Mutating a minibinder against a Fodinicurvata hemerythrin domain-containing protein

The target is a hemerythrin domain-containing protein from Fodinicurvata.

Target sequence: MMGAGWGKGTGSNPAAPGALLLAPVDTRLFERPLDHLAAENARLLRVCAQLEIIALNAARLAQHSIPILVPYLRWDYSSHLDWMERRFFPLLEAACFVGDAVSGPIAQLVLEHGLDRSMAARLAGLLTEYGQTPSEGLEQRVKLTSESFAETQKRHVAWLEMTVFPLAQERLTEEHMKELTRGLQVHYRR

Starting minibinder sequence: MSFKSLKSFFKRLYIIIMDFIDDVKELKKKYKKGSIDYKEFKKELKKLIKNFKKIFKLLLLFYFL

Backbone model:
């Protein structure tokens, strides 16, 4: 159980590999939407760190990680992107001034999200196939795709944390935050 | 954004092309084994080509728009 203390402010947990890596973000964070977004980004970065390890040692570590990584890459990753694109980014753009210059970079990120969704789906399939029938060819494909995906996500999260979060904290009102909370509840209800 | 480079473009392009080639090879194996007939092979190949075109268009839009 990833109960008390998990999420905001919690660093890496030395518990069993994989079990804590992809633990769902605590739904109590819906009441603090920017903290929820930061927690989802941290979850993605932990996935990226695991993918980088797999890229270096795919044969040994893929077996332990596949049951956890594949569902994230197939479902949770897209869900995370969807919420940002459908709820968070439009609200932030509406709250920001033209001088904040946020719309251009958001548009570029959304374009890259389309590529990244495709890459995540491919990577999930490669990992599944490698876990069932390992081969040198599959190992090389897993390595290249894992490296590319992790590199891209790390740049996106860095930009979100360095630029977007400060703007969101400055521009979003209490009413905007309530709307984001409602949006999280609707988006993740199921 | 500074993450748009020619090195990054060609790395992504290489991955997309290799994915397409692997998918076509696997589809050809299914046809040669008789797991699918020619009609299903053509249908699946059209899907692979359509998906490749979609992703390639997104790649071009991201790097050159």
């Amino acid at each position: 159980m990833m109960g008390a203390g998990w999420g905001k402010g919690t660093g890496s947990n030395p518990a069993a590999p994989g079990a804590l890596l992809l633990a769902p973000v605590d739904t109590r964070l819906f009441e603090r939407p920017l903290d929820h977004l930061a927690a989802e980004n941290a979850r993605l970065l932990r996935v990226c760190a695991q993918l980088e390890i797999i890229a270096l040692n795919a044969a040994r570590l893929a077996q332990h990680s596949i049951p956890i990584l594949v569902p994230y890459l197939r479902w949770d990753y897209s869900s995370h992107l969807d919420w940002m694109e459908r709820r968070f980014f439009p609200l932030l753009e509406a709250a920001c001034f033209v001088g904040d210059a946020v719309s251009g970079p958001i548009a570029q990120l959304v374009l890259e999200h389309g590529l990244d969704r495709s890459m995540a789906a491919r990577l999930a399939g490669l990992l599944t196939e490698y876990g069932q029938t390992p081969s040198e060819g599959l190992e090389q494909r897993v390595k290249l795709t894992s490296e590319s995906f992790a590199e891209t996500q790390k740049r996106h999260v860095a930009w979100l944390e360095m630029t977007v979060f400060p703007l969101a904290q400055e521009r979003l009102t209490e009413e905007h935050m309530k709307e984001l909370t409602r949006g999280l509840q609707v988006h993740y209800r199921r | 954004m500074s993450f748009k480079s020619l090195k990054s473009f060609f790395k992504r392009l290489y991955i997309i092309i290799m994915d397409f080639i692997d998918d076509v090879k696997e589809l050809k194996k299914k046809y040669k084994k008789g797991s699918i007939d020619y009609k299903e092979f053509k249908k699946e190949l059209k899907k692979l080509i359509k998906n490749f075109k979609k992703i390639f268009k997104l790649l071009l839009l991201f790097y050159f728009l």

All structures and binding effects described here come from computation, not from measurement.

Is the predicted effect of Arg12Trp on affinity positive, negative, or null? Arg12, on the binder's first helix, forms salt bridges with the target's Glu112 and Asp116, rests against Leu115, and lies near the like-charged Arg155.

Result: Strongly negative in the prediction. The design has no reliable bound structure. Tryptophan is bulky and uncharged, so it probably cannot replace arginine opposite two acidic residues.

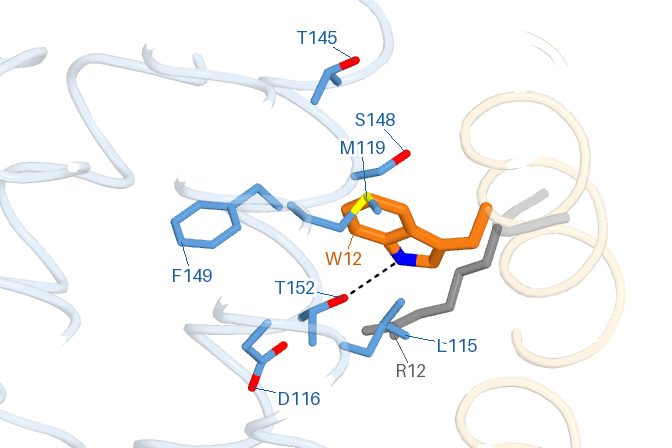
Arg12Trp, with the old side chain in gray, the new one in orange, and target residues including Leu115, Asp116 and Met119 in blue. These views use one predicted model apiece and draw its polar contacts as dashes; the text counts only contacts that most of the models share.

Could Leu59Ile boost the modelled affinity for the target? Leu59, on the binder's second helix, leans on the target's Leu115.

Result: No, it is predicted to reduce binding. The binder can no longer be placed with confidence. Both side chains are hydrophobic, so shape may be the issue: isoleucine branches closer to the backbone and suits a helix less well.

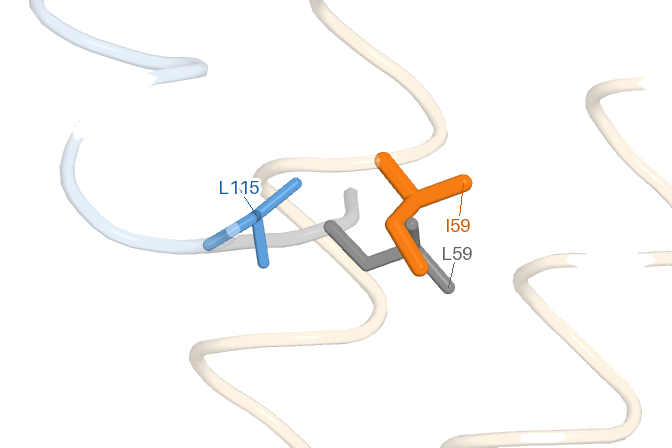
Leu59Ile beside the target's Leu115.

How does Arg12Gln/Leu58Gln change computed binding? The binder's Arg12 pairs with the target's Glu112 and Asp116, while Leu58, on the second helix, covers the target's Gly114 and Leu115.

Result: It severely erodes predicted binding. No trustworthy complex emerges. One mutation removes a charge and the other makes a hydrophobic contact polar, and this design alone cannot separate their effects.

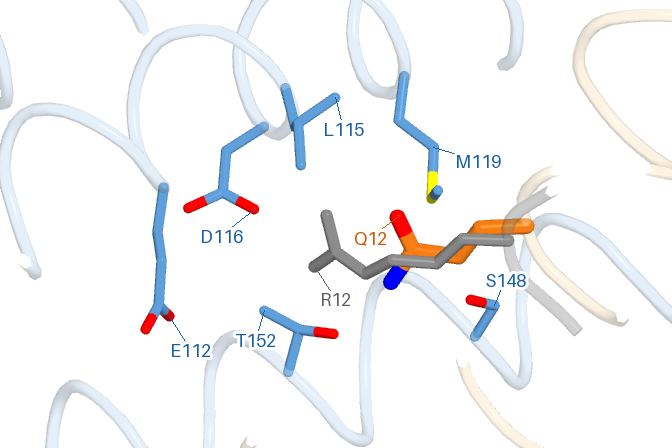
Arg12Gln with target residues including Glu112, Leu115 and Asp116.

Is the modelled effect of Ile15Gly positive, negative, or null? Ile15, on the binder's first helix, sits against the target's Leu144.

Result: Negative, with a large predicted loss. The binding arrangement becomes uncertain. Glycine removes the hydrophobic side chain and tends to loosen helices, and either change could be responsible.

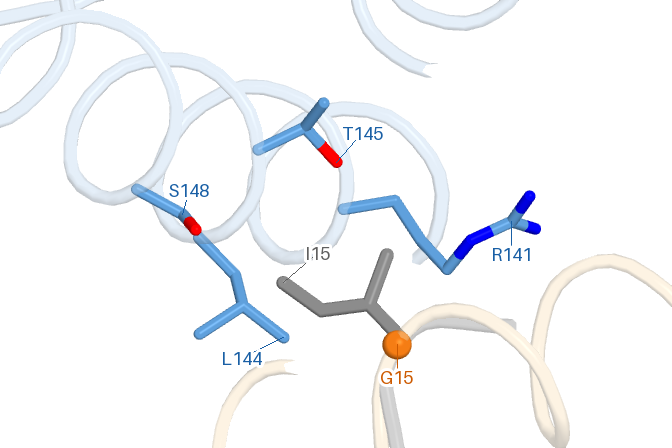
Ile15Gly with the target's Arg141, Leu144, Thr145 and Ser148.

Could Glu26Lys strengthen predicted binding? Glu26 lies on the binder's first helix and makes no consistent contact with the target.

Result: Yes, binding is expected to improve. Lys26 forms a salt bridge with the target's Glu129, which apparently outweighs its proximity to the target's positive Arg122. This design becomes the parent sequence, on which further mutations are made.

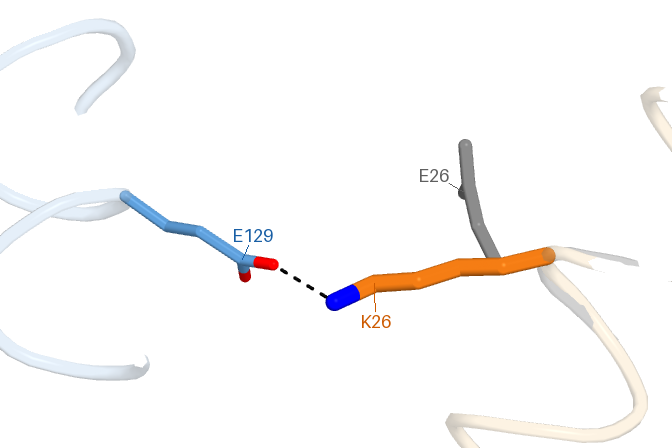
Glu26Lys beside the target's Glu129.

What does Arg12Asn do to modelled binding? In the new parent sequence, Arg12 bridges to the target's Glu112 and Asp116, touches Leu115, and hydrogen-bonds to Thr152.

Result: It sharply weakens predicted binding. The binder finds no convincing position. Asparagine is neutral and much shorter than arginine, so it likely lacks both the charge and the reach for those contacts.

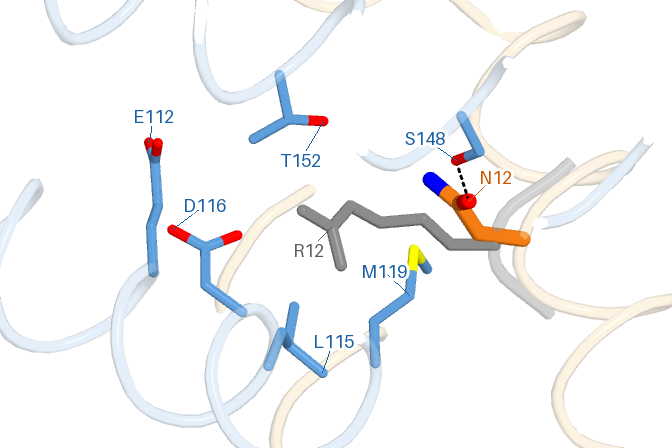
Arg12Asn with target residues including Glu112, Asp116 and Thr152.

Is Lys11Phe positive, negative, or null for computed affinity? Lys11, on the binder's first helix, lies along the target's Leu144 and Ser148 and forms salt bridges with Glu147 and Glu151.

Result: Negative by a wide margin in the prediction. There is no dependable complex to inspect. A phenyl ring could in principle contact leucine, but it cannot pair with glutamates, which probably explains the loss.

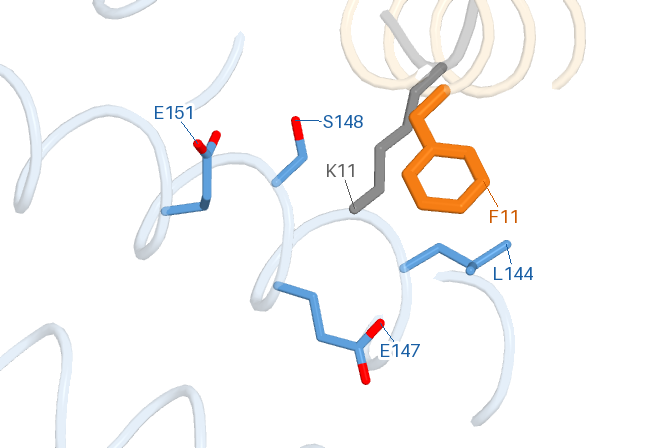
Lys11Phe with the target's Leu144, Glu147, Ser148 and Glu151.

Could Arg12Gln on its own raise the predicted affinity? It replaces the binder arginine that contacts the target's Glu112, Leu115, Asp116 and Thr152.

Result: No, computed binding falls steeply. The binder's placement is unresolved even with Leu58 intact. Tryptophan, asparagine and glutamine all fare badly here, which suggests that this acidic patch calls for a long, positive side chain.

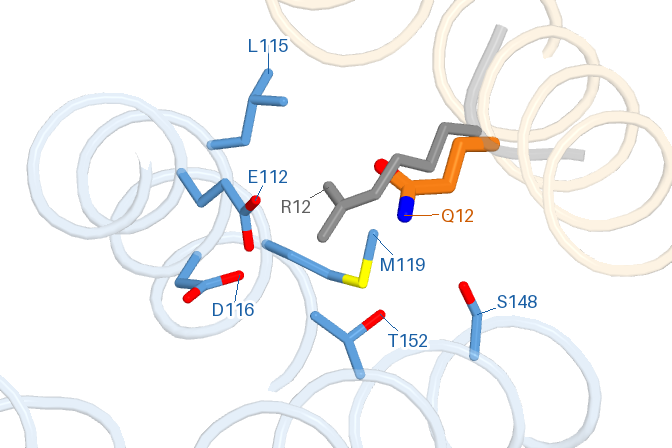
Arg12Gln with target residues including Glu112, Asp116 and Thr152.

How does Lys11Arg/Leu61Val alter modelled binding? The binder's Lys11 touches the target's Leu144 and Ser148 and pairs with Glu147 and Glu151. Leu61, on the second helix, meets the target's Leu111.

Result: It boosts predicted binding, and both mutations join the parent sequence. Arg11 keeps the Leu144 and Ser148 contacts and the Glu151 salt bridge, though not the one to Glu147, and Val61 still meets Leu111. These contacts do not explain the gain, and neither mutation can be credited alone.

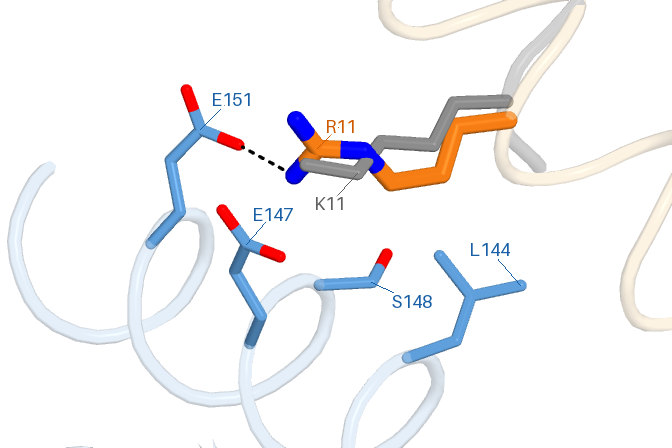
Lys11Arg with the target's Leu144, Glu147, Ser148 and Glu151.

Is the expected effect of Lys4Glu on affinity positive, negative, or null? Lys4, in the binder's N-terminal loop, hydrogen-bonds to the target's Gln108.

Result: Strongly negative, as modelled. Glu4 finds no stable partner, and its neighbors suffer too: the binder's Met1 leaves the target's Pro105 and Trp159, and its Phe3 leaves the target's Arg155. Reversing this charge seems to dislodge the loop.

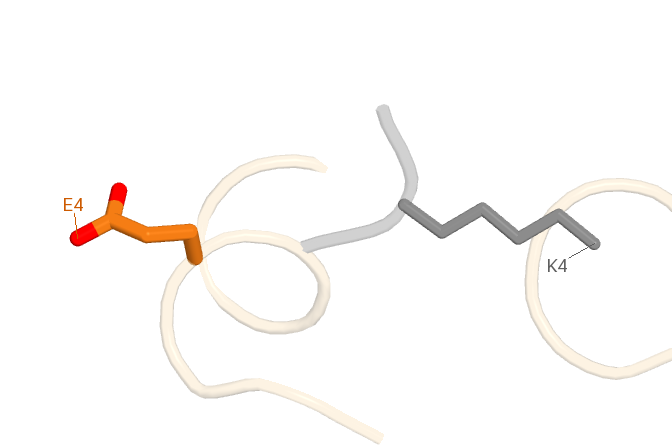
Lys4Glu, with the old binder laid onto the new pose and no target residue near enough to be drawn.

Could Leu58Ala improve computed binding? The binder's Leu58 lies over the target's Gly114 and Leu115.

Result: No, predicted binding stays about level, and the parent sequence keeps leucine. Ala58 only grazes Leu115, and the binder's Met1 loses contact with the target's Pro105. The bulk of Leu58 appears to be dispensable.

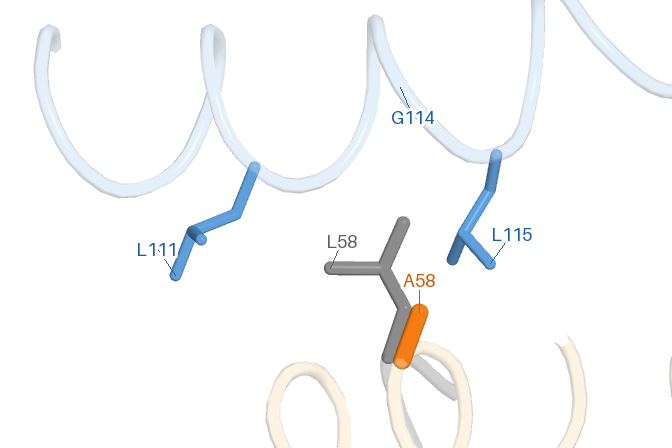
Leu58Ala with the target's Leu111, Gly114 and Leu115.

How does Met18Glu affect predicted binding? Met18, on the binder's first helix, rests against the target's Arg141.

Result: It leaves modelled binding roughly as is and is not carried forward. Despite its opposite charge, Glu18 merely brushes Arg141. The binder's Asp22 gains a packing contact with that arginine while its Met1 loses the target's Trp159, so small changes may cancel.

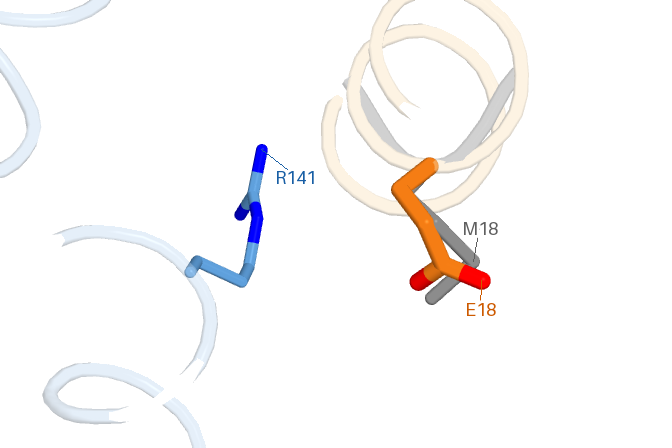
Met18Glu beside the target's Arg141.

Is the computed effect of Asp22Glu positive, negative, or null? In the parent sequence, Asp22 sits on the first helix near the target's Glu129, which is also negative.

Result: Positive for predicted affinity, so Glu22 enters the parent sequence. It settles against the target's Arg141, although the binder's Lys26 now also lies near that positive residue. The extra methylene may improve packing while moving the charge away from Glu129.

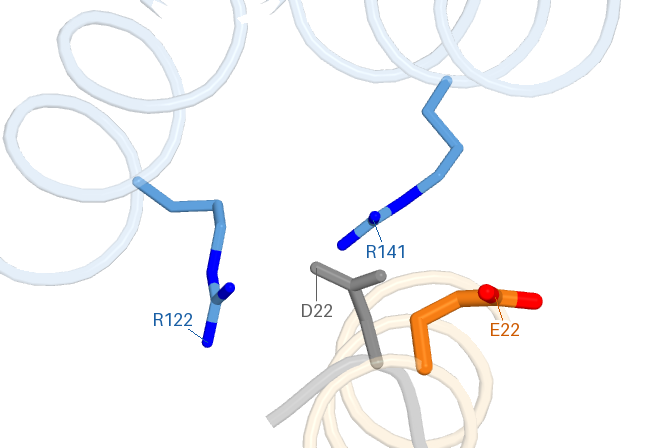
Asp22Glu with the target's Arg122 and Arg141.

Could Asn51His tighten modelled binding? Asn51, on the binder's second helix, has no lasting contact with the target.

Result: No, binding is predicted to stay about the same, and the mutation is not kept. His51 just reaches the target's Ser118, probably too lightly to matter.

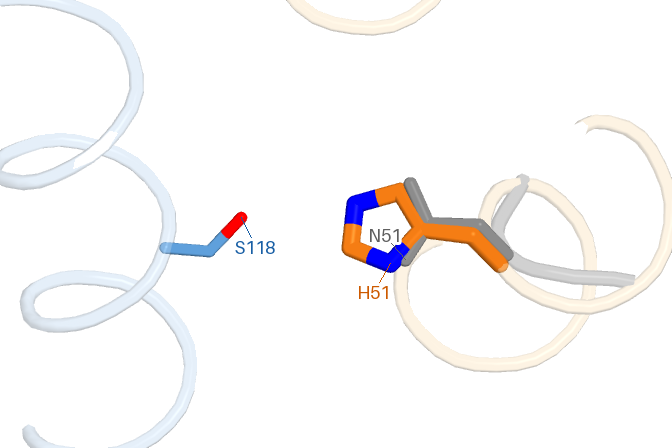
Asn51His beside the target's Ser118.

What does Asp19Val do to computed binding? Asp19, on the binder's first helix, lies against the target's Arg122 and forms salt bridges with both it and Arg141.

Result: It greatly erodes predicted binding. No credible bound arrangement is found. Valine cannot balance the two arginines, so the lost negative charge is the likely cause.

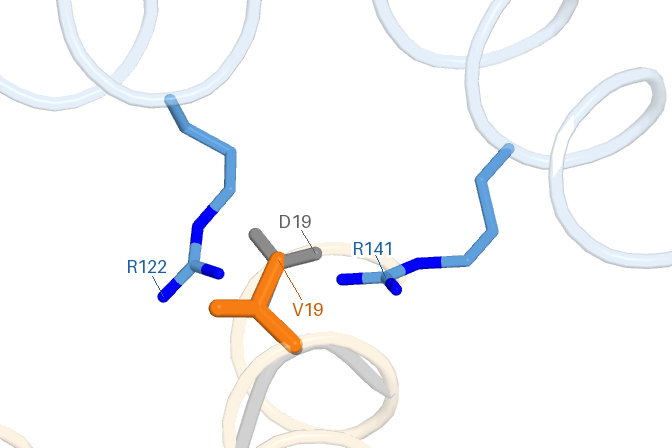
Asp19Val, laid onto the earlier design's pose, with the target's Arg122 and Arg141.

The best design overall is Lys11Arg/Asp22Glu/Glu26Lys/Leu61Val. It is predicted to bind far better than the starting minibinder, and its interface is modelled with confidence.

Final sequence: MSFKSLKSFFRRLYIIIMDFIEDVKKLKKKYKKGSIDYKEFKKELKKLIKNFKKIFKLLLVFYFL

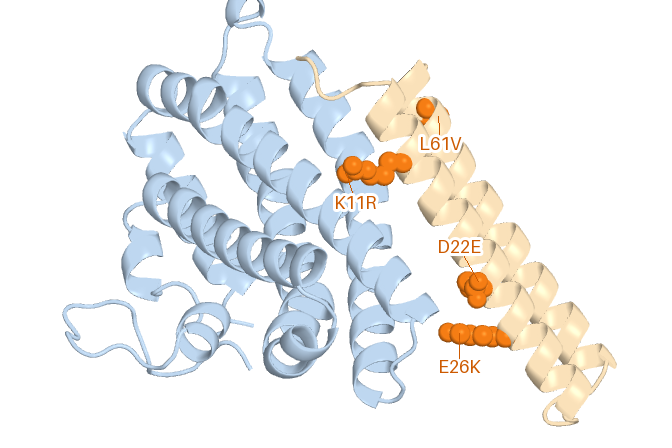
The final complex, with the target in pale blue, the binder in pale orange, and the mutated side chains as orange spheres.

Against this target, the predictions favor a first helix whose charges complement the surface opposite. That means arginine at binder position 12 for the target's Glu112 and Asp116, a positive residue at 11 for Glu151, and aspartate at 19 for Arg122 and Arg141. Glutamate at 22 against Arg141 and lysine at 26 facing Glu129 each add predicted affinity. The binder's Asp23 also pairs with Arg122, though its contribution is untested.

The predictions also favor hydrophobic contacts, with the binder's Ile15 on the target's Leu144 and its Leu59 on Leu115. Binder residues Leu58, Val61 and Phe62 help cover the target's Leu111 to Leu115 stretch. In the binder's loop, Lys4 bonds to the target's Gln108 and seems to help hold Met1 and Phe3 near the target's Trp159.

The changes to avoid, by these predictions, are removing the charge at binder positions 11, 12 or 19, reversing it at 4, and placing glycine at 15 or isoleucine at 59. Positions 18, 51 and 58 each tolerate the one substitution tried alone, with no predicted gain.